Engineer: A tryptophan on a loop marks this site on the target, an SCP2 domain-containing protein from Pseudomonas.

The target sequence is: MEIQISGQYGDPQADDIFWPMQKKLNDYFKKYIVGEYFKSITKIAIVFRVSGKIWDFKSQGVENLRYSKKTKTLTADLVFSQSQWLNADLNELSEMIAQGTLQCFELMIKKTEKLGELIQKESLLSDIEKTISEFMH

The starting design, a helical minibinder of 85 residues, is: MSEEVRNIVRHVKKHGDAENLVLVVQSARPEEFPVFKEAAVELWKEVFGSRDEEKIREIESLARRGREEGNEKALRKLYNILKAA

Analyst: All structures and mutation effects here are inferred from computed predictions, and none is measured.

Engineer: Mutations are always in the binder, and the starting design is our first running best. In which direction does Arg29→Glu push binding?

Analyst: Downward, by prediction. Arg29, on a binder loop, forms a salt bridge with target Glu63. The variant cannot be placed reliably, but glutamate would presumably turn that attraction into repulsion.

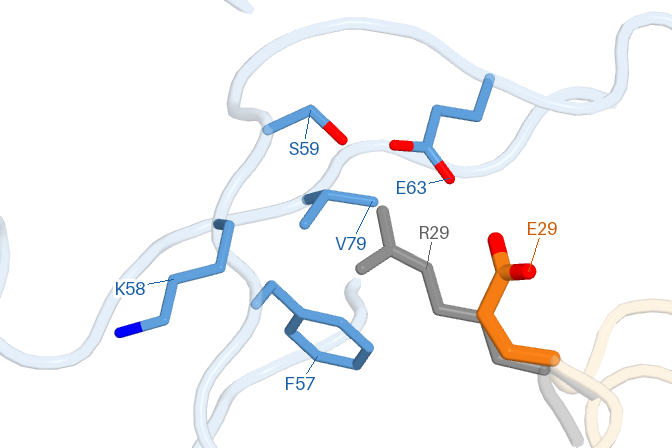
Arg29→Glu is overlaid on the earlier pose near target Phe57 and Glu63, with the old side chain gray, the new one orange and target residues blue. The close-ups each come from a single predicted structure, whose polar contacts are dashed; the text follows the consensus of the predictions, so the two can differ.

Engineer: What impact does Ile8→Asn have on binding strength?

Analyst: Predicted strength decreases. Ile8, in the first helix, rests against target Tyr9. Asparagine's contacts are uncertain, though a polar amide is probably a poorer partner for that aromatic ring.

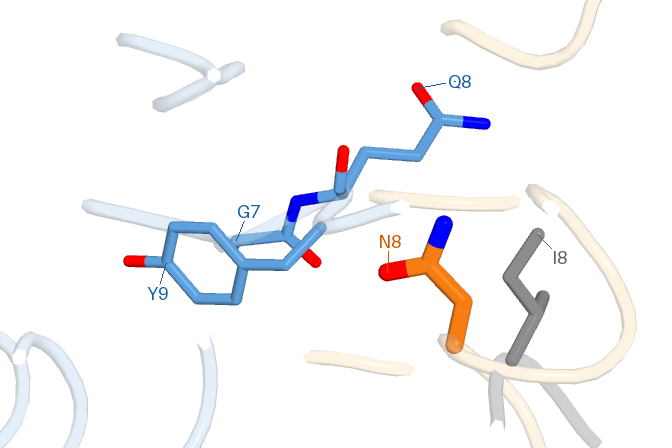
Ile8→Asn is shown with target Gly7, Gln8 and Tyr9.

Engineer: Does binding survive Glu32→Asn with Glu72→Lys intact?

Analyst: No, it is expected to weaken. Glu32, in the third helix, pairs with target Arg49 and lies against target Trp55, while Glu72, in the fifth, has no regular partner. The new arrangement is unclear. Losing the salt bridge is the likelier cause, but the mutations are not separated.

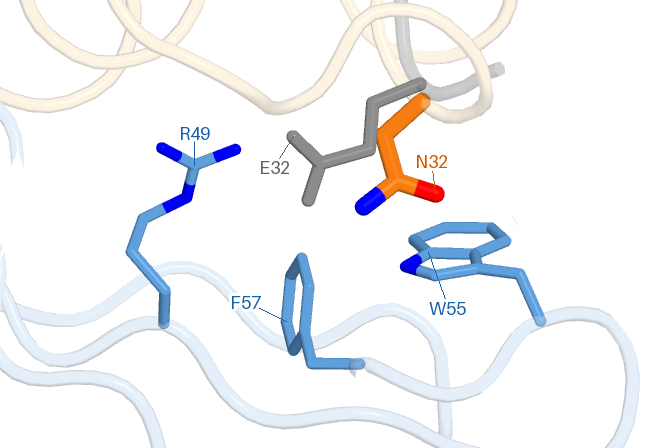
Glu32→Asn is overlaid on the earlier pose beside target Arg49, Trp55 and Phe57.

Engineer: After His11→Gln with His15→Glu, does the binder bind more or less avidly?

Analyst: Less avidly, the prediction suggests. Both first-helix histidines touch target Trp19, and His11 also meets target Tyr9. No dependable pose emerges, but removing both rings may cost aromatic packing.

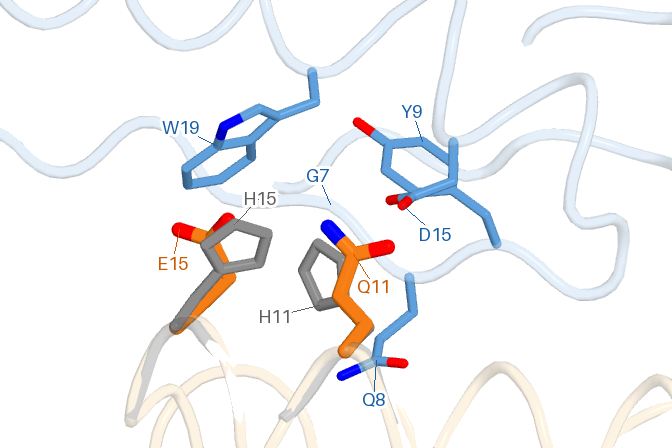
His11→Gln and His15→Glu are overlaid on the earlier pose near target Tyr9, Asp15 and Trp19.

Engineer: How does Ser27→Ile with Asp52→Ala stack up against the running best?

Analyst: Behind it on predicted binding. Ser27, in the second helix, grazes target Arg49 and Arg66, and the binder's loop residue Asp52 makes no lasting contact. Isoleucine may be too bulky, but with two mutations and an uncertain pose, neither can be blamed.

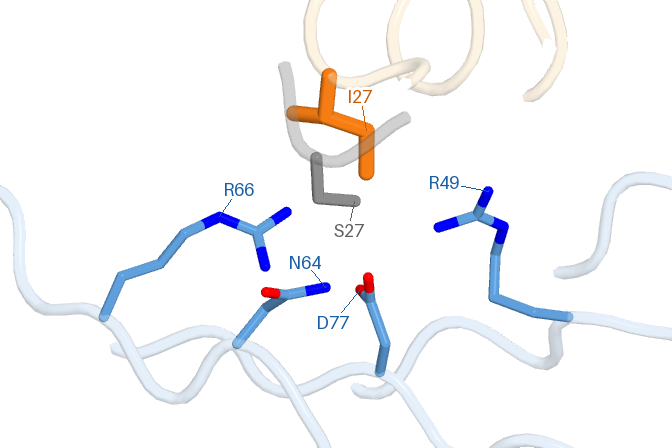
Ser27→Ile is overlaid on the earlier pose by target Arg49, Arg66 and Asp77.

Engineer: Which way does Gln26→Val push binding?

Analyst: Downward, as modelled. Gln26, in the second helix, has no consistent target contact, and valine's placement is unresolved, so the contacts do not explain this.

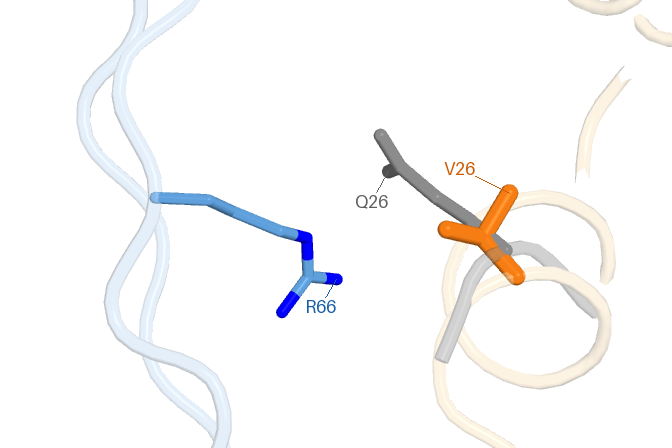
Gln26→Val is overlaid on the earlier pose near target Arg66.

Engineer: What does His15→Leu do to binding strength?

Analyst: Computed strength decreases. His15 leans on target Trp19, whereas the leucine variant has no clear placement. Hydrophobic bulk alone apparently cannot replace histidine's flat, polar ring.

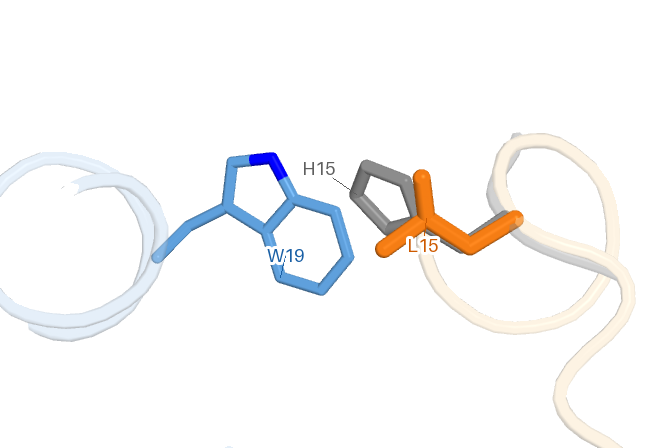
His15→Leu is overlaid on the earlier pose beside target Trp19.

Engineer: Does binding come through Ser27→Val with Gly66→Ser intact?

Analyst: Yes, and it is predicted to improve greatly, making this the running best. Where Ser27 only brushes the target arginines, Val27 sits against target Thr75 and makes a backbone hydrogen bond to target Arg66. Ser66, in the fourth helix, skims target Thr71, where glycine has no steady partner.

Elsewhere, binder Glu19 gains a salt bridge to target Lys30, binder Asn20 a hydrogen bond to target Ser6, and binder Leu23 contact with target Ala45. A compact nonpolar side chain may seat the second helix better on the target's strands, but the credit belongs to the pair.

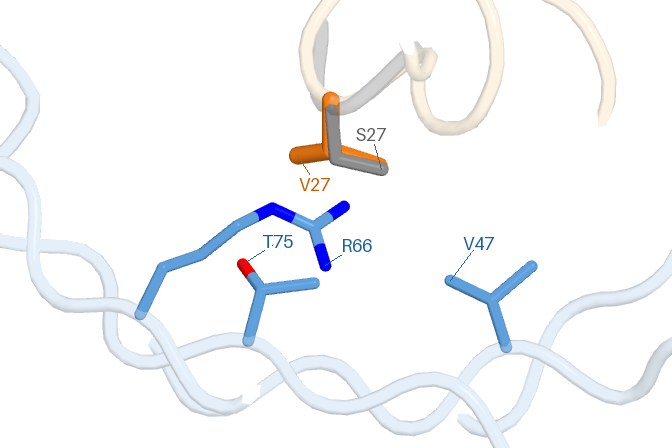
Ser27→Val is shown with target Val47, Arg66 and Thr75, the old binder overlaid on the new pose.

Engineer: With Leu23→Phe added, is binding more or less avid?

Analyst: More avid, by prediction. Leu23, in the second helix, touches target Gln4 and Ala45; phenylalanine keeps both and also reaches target Ser6 and Lys43. Its broad ring probably covers the strands better, outweighing the loss of binder Asn20's bond to target Ser6 and binder Val27's contact with target Thr75. It joins the running best.

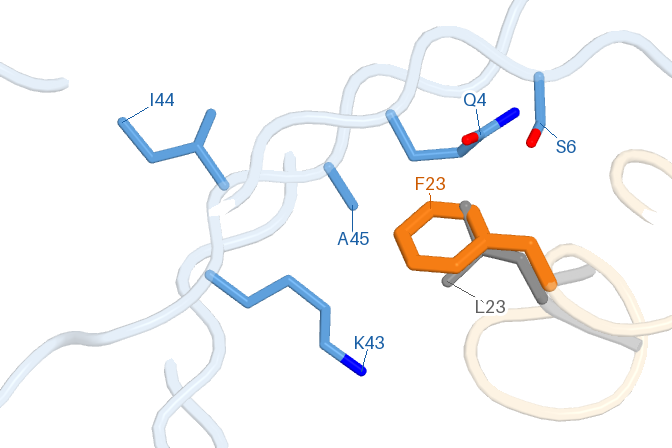
Leu23→Phe is shown with target Gln4, Ser6, Lys43 and Ala45.

Engineer: How does Gln26→Val stack up against this running best?

Analyst: Far behind it in modelled binding. Gln26 now just reaches target Thr71, and the variant has no trustworthy pose. So faint a contact explains little. Valine's low helix propensity could contribute in both backgrounds.

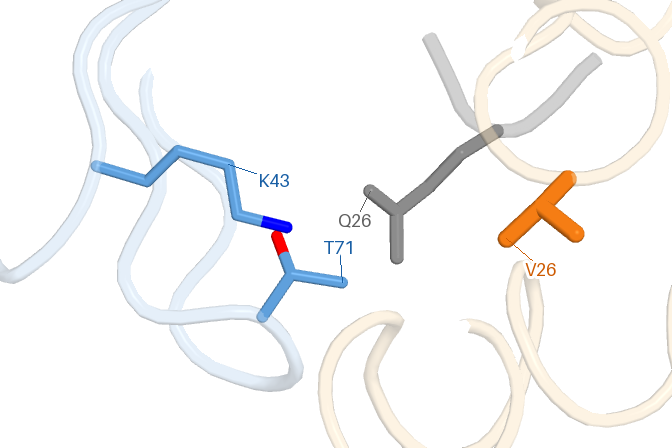
Gln26→Val is overlaid on the earlier pose near target Lys43 and Thr71.

Engineer: In which direction does Glu32→Leu move binding?

Analyst: Sharply downward, as computed. Glu32 holds its salt bridge to target Arg49 while touching target Trp55. Leucine's position is uncertain; it might suit the tryptophan, but it cannot pair with arginine, which suggests that the charge matters.

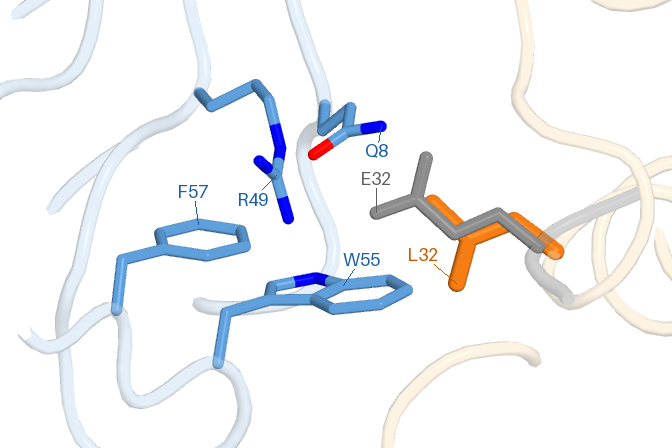
Glu32→Leu is overlaid on the earlier pose among target Arg49, Trp55 and Phe57.

Engineer: And what is the impact of Glu32→Lys?

Analyst: Predicted binding strength falls steeply, leaving no well-defined complex. Lysine replaces the acidic partner of target Arg49 with a positive charge, which would probably repel it.

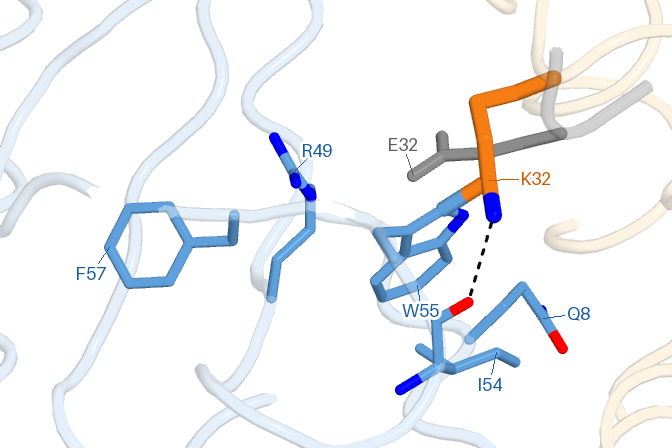
Glu32→Lys is shown with target Arg49, Ile54, Trp55 and Phe57.

Engineer: Does binding survive Asn7→Phe intact?

Analyst: No, it is expected to weaken greatly. Asn7, in the first helix, hydrogen-bonds to the backbone of target Gly10 and nestles against that glycine and target Pro12. Phenylalanine's contacts are unresolved, but its ring cannot make that bond and may crowd the spot.

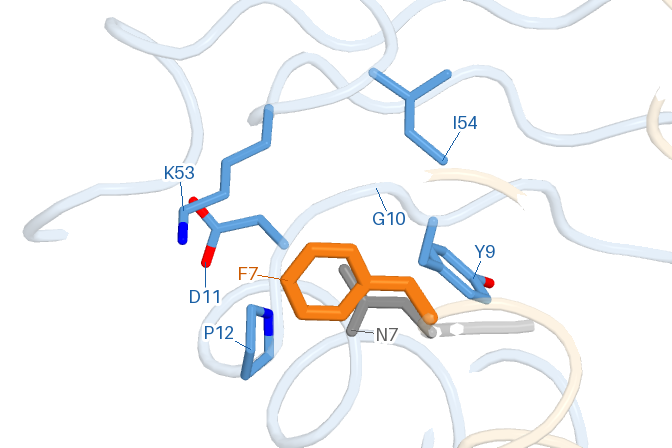
Asn7→Phe is shown with target Tyr9, Gly10 and Pro12.

Engineer: After His15→Met with Val27→Leu, does the binder hold on more or less avidly?

Analyst: Much less avidly, the prediction suggests. In the running best, His15 both touches and hydrogen-bonds to target Trp19, while Val27 lightly meets target Val47 and Arg66. Methionine probably loses the bond and leucine may fit poorly, but the pose is uncertain and their effects cannot be separated.

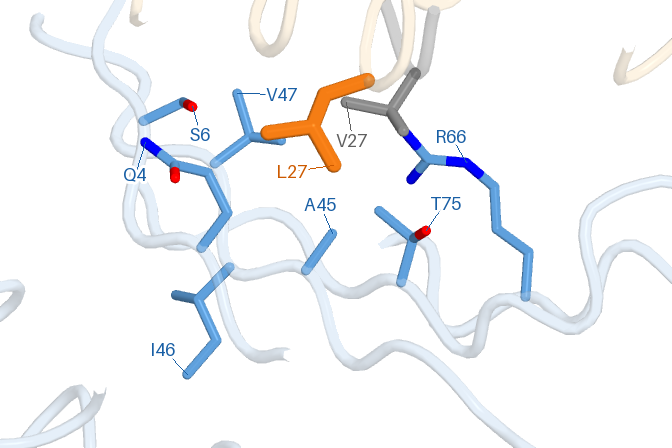
Val27→Leu is overlaid on the earlier pose near target Val47, Arg66 and Thr75.

Engineer: How does the Asn7→Asp variant compare with the running best?

Analyst: Far behind on computed binding, with no settled placement. Aspartate is about the size of asparagine but is charged and lacks its hydrogen-bond donor. Taken with phenylalanine, this suggests that the amide's bond to target Gly10 matters, and that size alone is not enough.

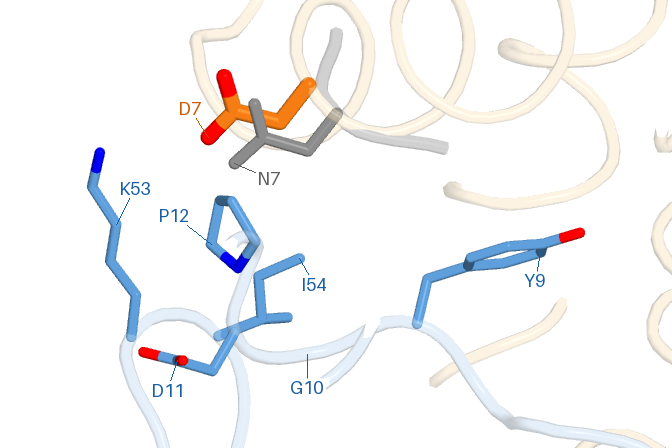
Asn7→Asp is shown with target Gly10, Asp11 and Pro12.

Engineer: Which way do Asp17→Ile and Glu32→Trp together push binding?

Analyst: Steeply downward, by prediction. Asp17, on a binder loop, lies against target Trp19, and Glu32 engages target Arg49 and Trp55. Neither replacement can be located reliably. Losing the salt bridge would fit the other variants at position 32, although isoleucine may also contribute.

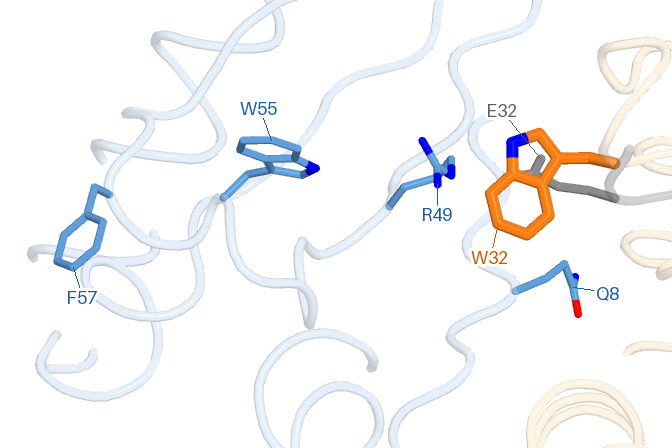
Glu32→Trp is shown with target Gln8, Arg49, Trp55 and Phe57.

Engineer: What effect does Val24→Ser have on binding strength?

Analyst: Modelled strength increases greatly, and this becomes the running best. Val24, in the second helix, sits against target Gly7, whereas serine meets target Gln8. Binder Leu21 also gains contact with that glutamine, and binder Glu4 with target Gly10. The smaller, polar side chain may let both helices settle closer to this target loop.

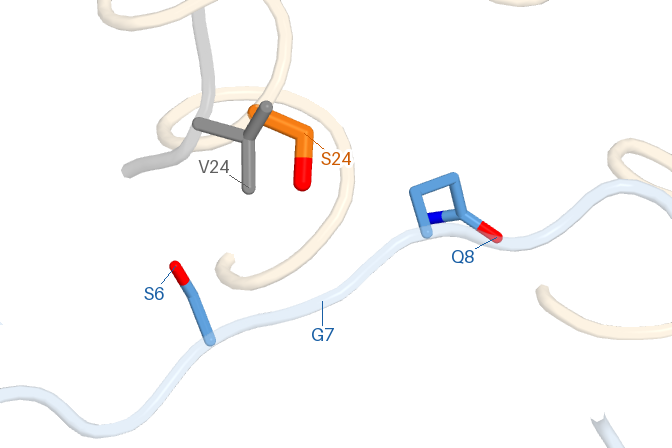
Val24→Ser is shown with target Ser6, Gly7 and Gln8.

Engineer: Does binding stay intact after Arg29→Asn?

Analyst: No, it is predicted to weaken sharply. Arg29 forms salt bridges with target Glu63 and Asp77 and lies against target Phe57 and Arg49, despite the latter's like charge. Asparagine instead hydrogen-bonds to target Arg66.

Binder His11, Gln26 and Val27 gain hydrogen bonds to target Asp15, Lys43 and Arg66, respectively, but binder Glu4 and Ile8 lose contact with target Gly10, and Ile8 with target Gln8. The new bonds apparently cannot repay the lost charge pairing and packing.

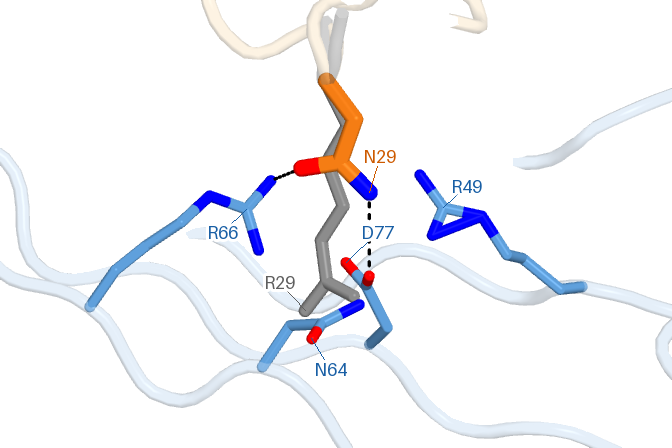
Arg29→Asn is shown with target Arg49, Arg66 and Asp77, the old binder overlaid on the new pose.

Engineer: Which design is best overall?

Analyst: The one carrying Leu23→Phe, Val24→Ser, Ser27→Val and Gly66→Ser. Its predicted binding is far better than the start's, and its interface is modelled with confidence.

Its sequence is: MSEEVRNIVRHVKKHGDAENLVFSVQVARPEEFPVFKEAAVELWKEVFGSRDEEKIREIESLARRSREEGNEKALRKLYNILKAA

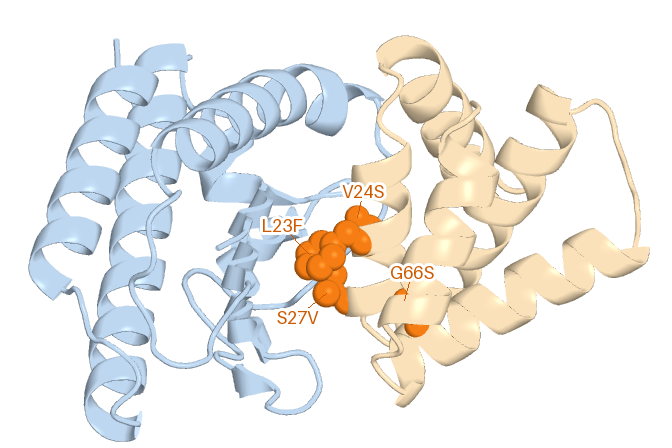
The whole final complex is shown with the target pale blue, the binder pale orange and the side chains that differ from the start as orange spheres.

Engineer: So what does this target want from a binder?

Analyst: The predictions favor complementary charges: binder Arg29 for target Glu63 and Asp77, and binder Glu32 for target Arg49, beside the target's loop tryptophan, Trp55. Along the binder's first helix, they favor Asn7's amide at target Gly10, nonpolar Ile8 against the same loop, and His15 at target Trp19, probably helped by binder His11.

On the second helix, they favor aromatic Phe23 across the target's strands, small Ser24 by target Gln8, and compact Val27, though valine's support comes only together with binder Ser66. They argue against removing or reversing the charges at binder positions 29 and 32, replacing the amide at 7 or the histidine at 15, and putting asparagine at 8 or valine at 26. Side chains larger than valine at 27 also look risky, though that evidence comes only from paired mutations.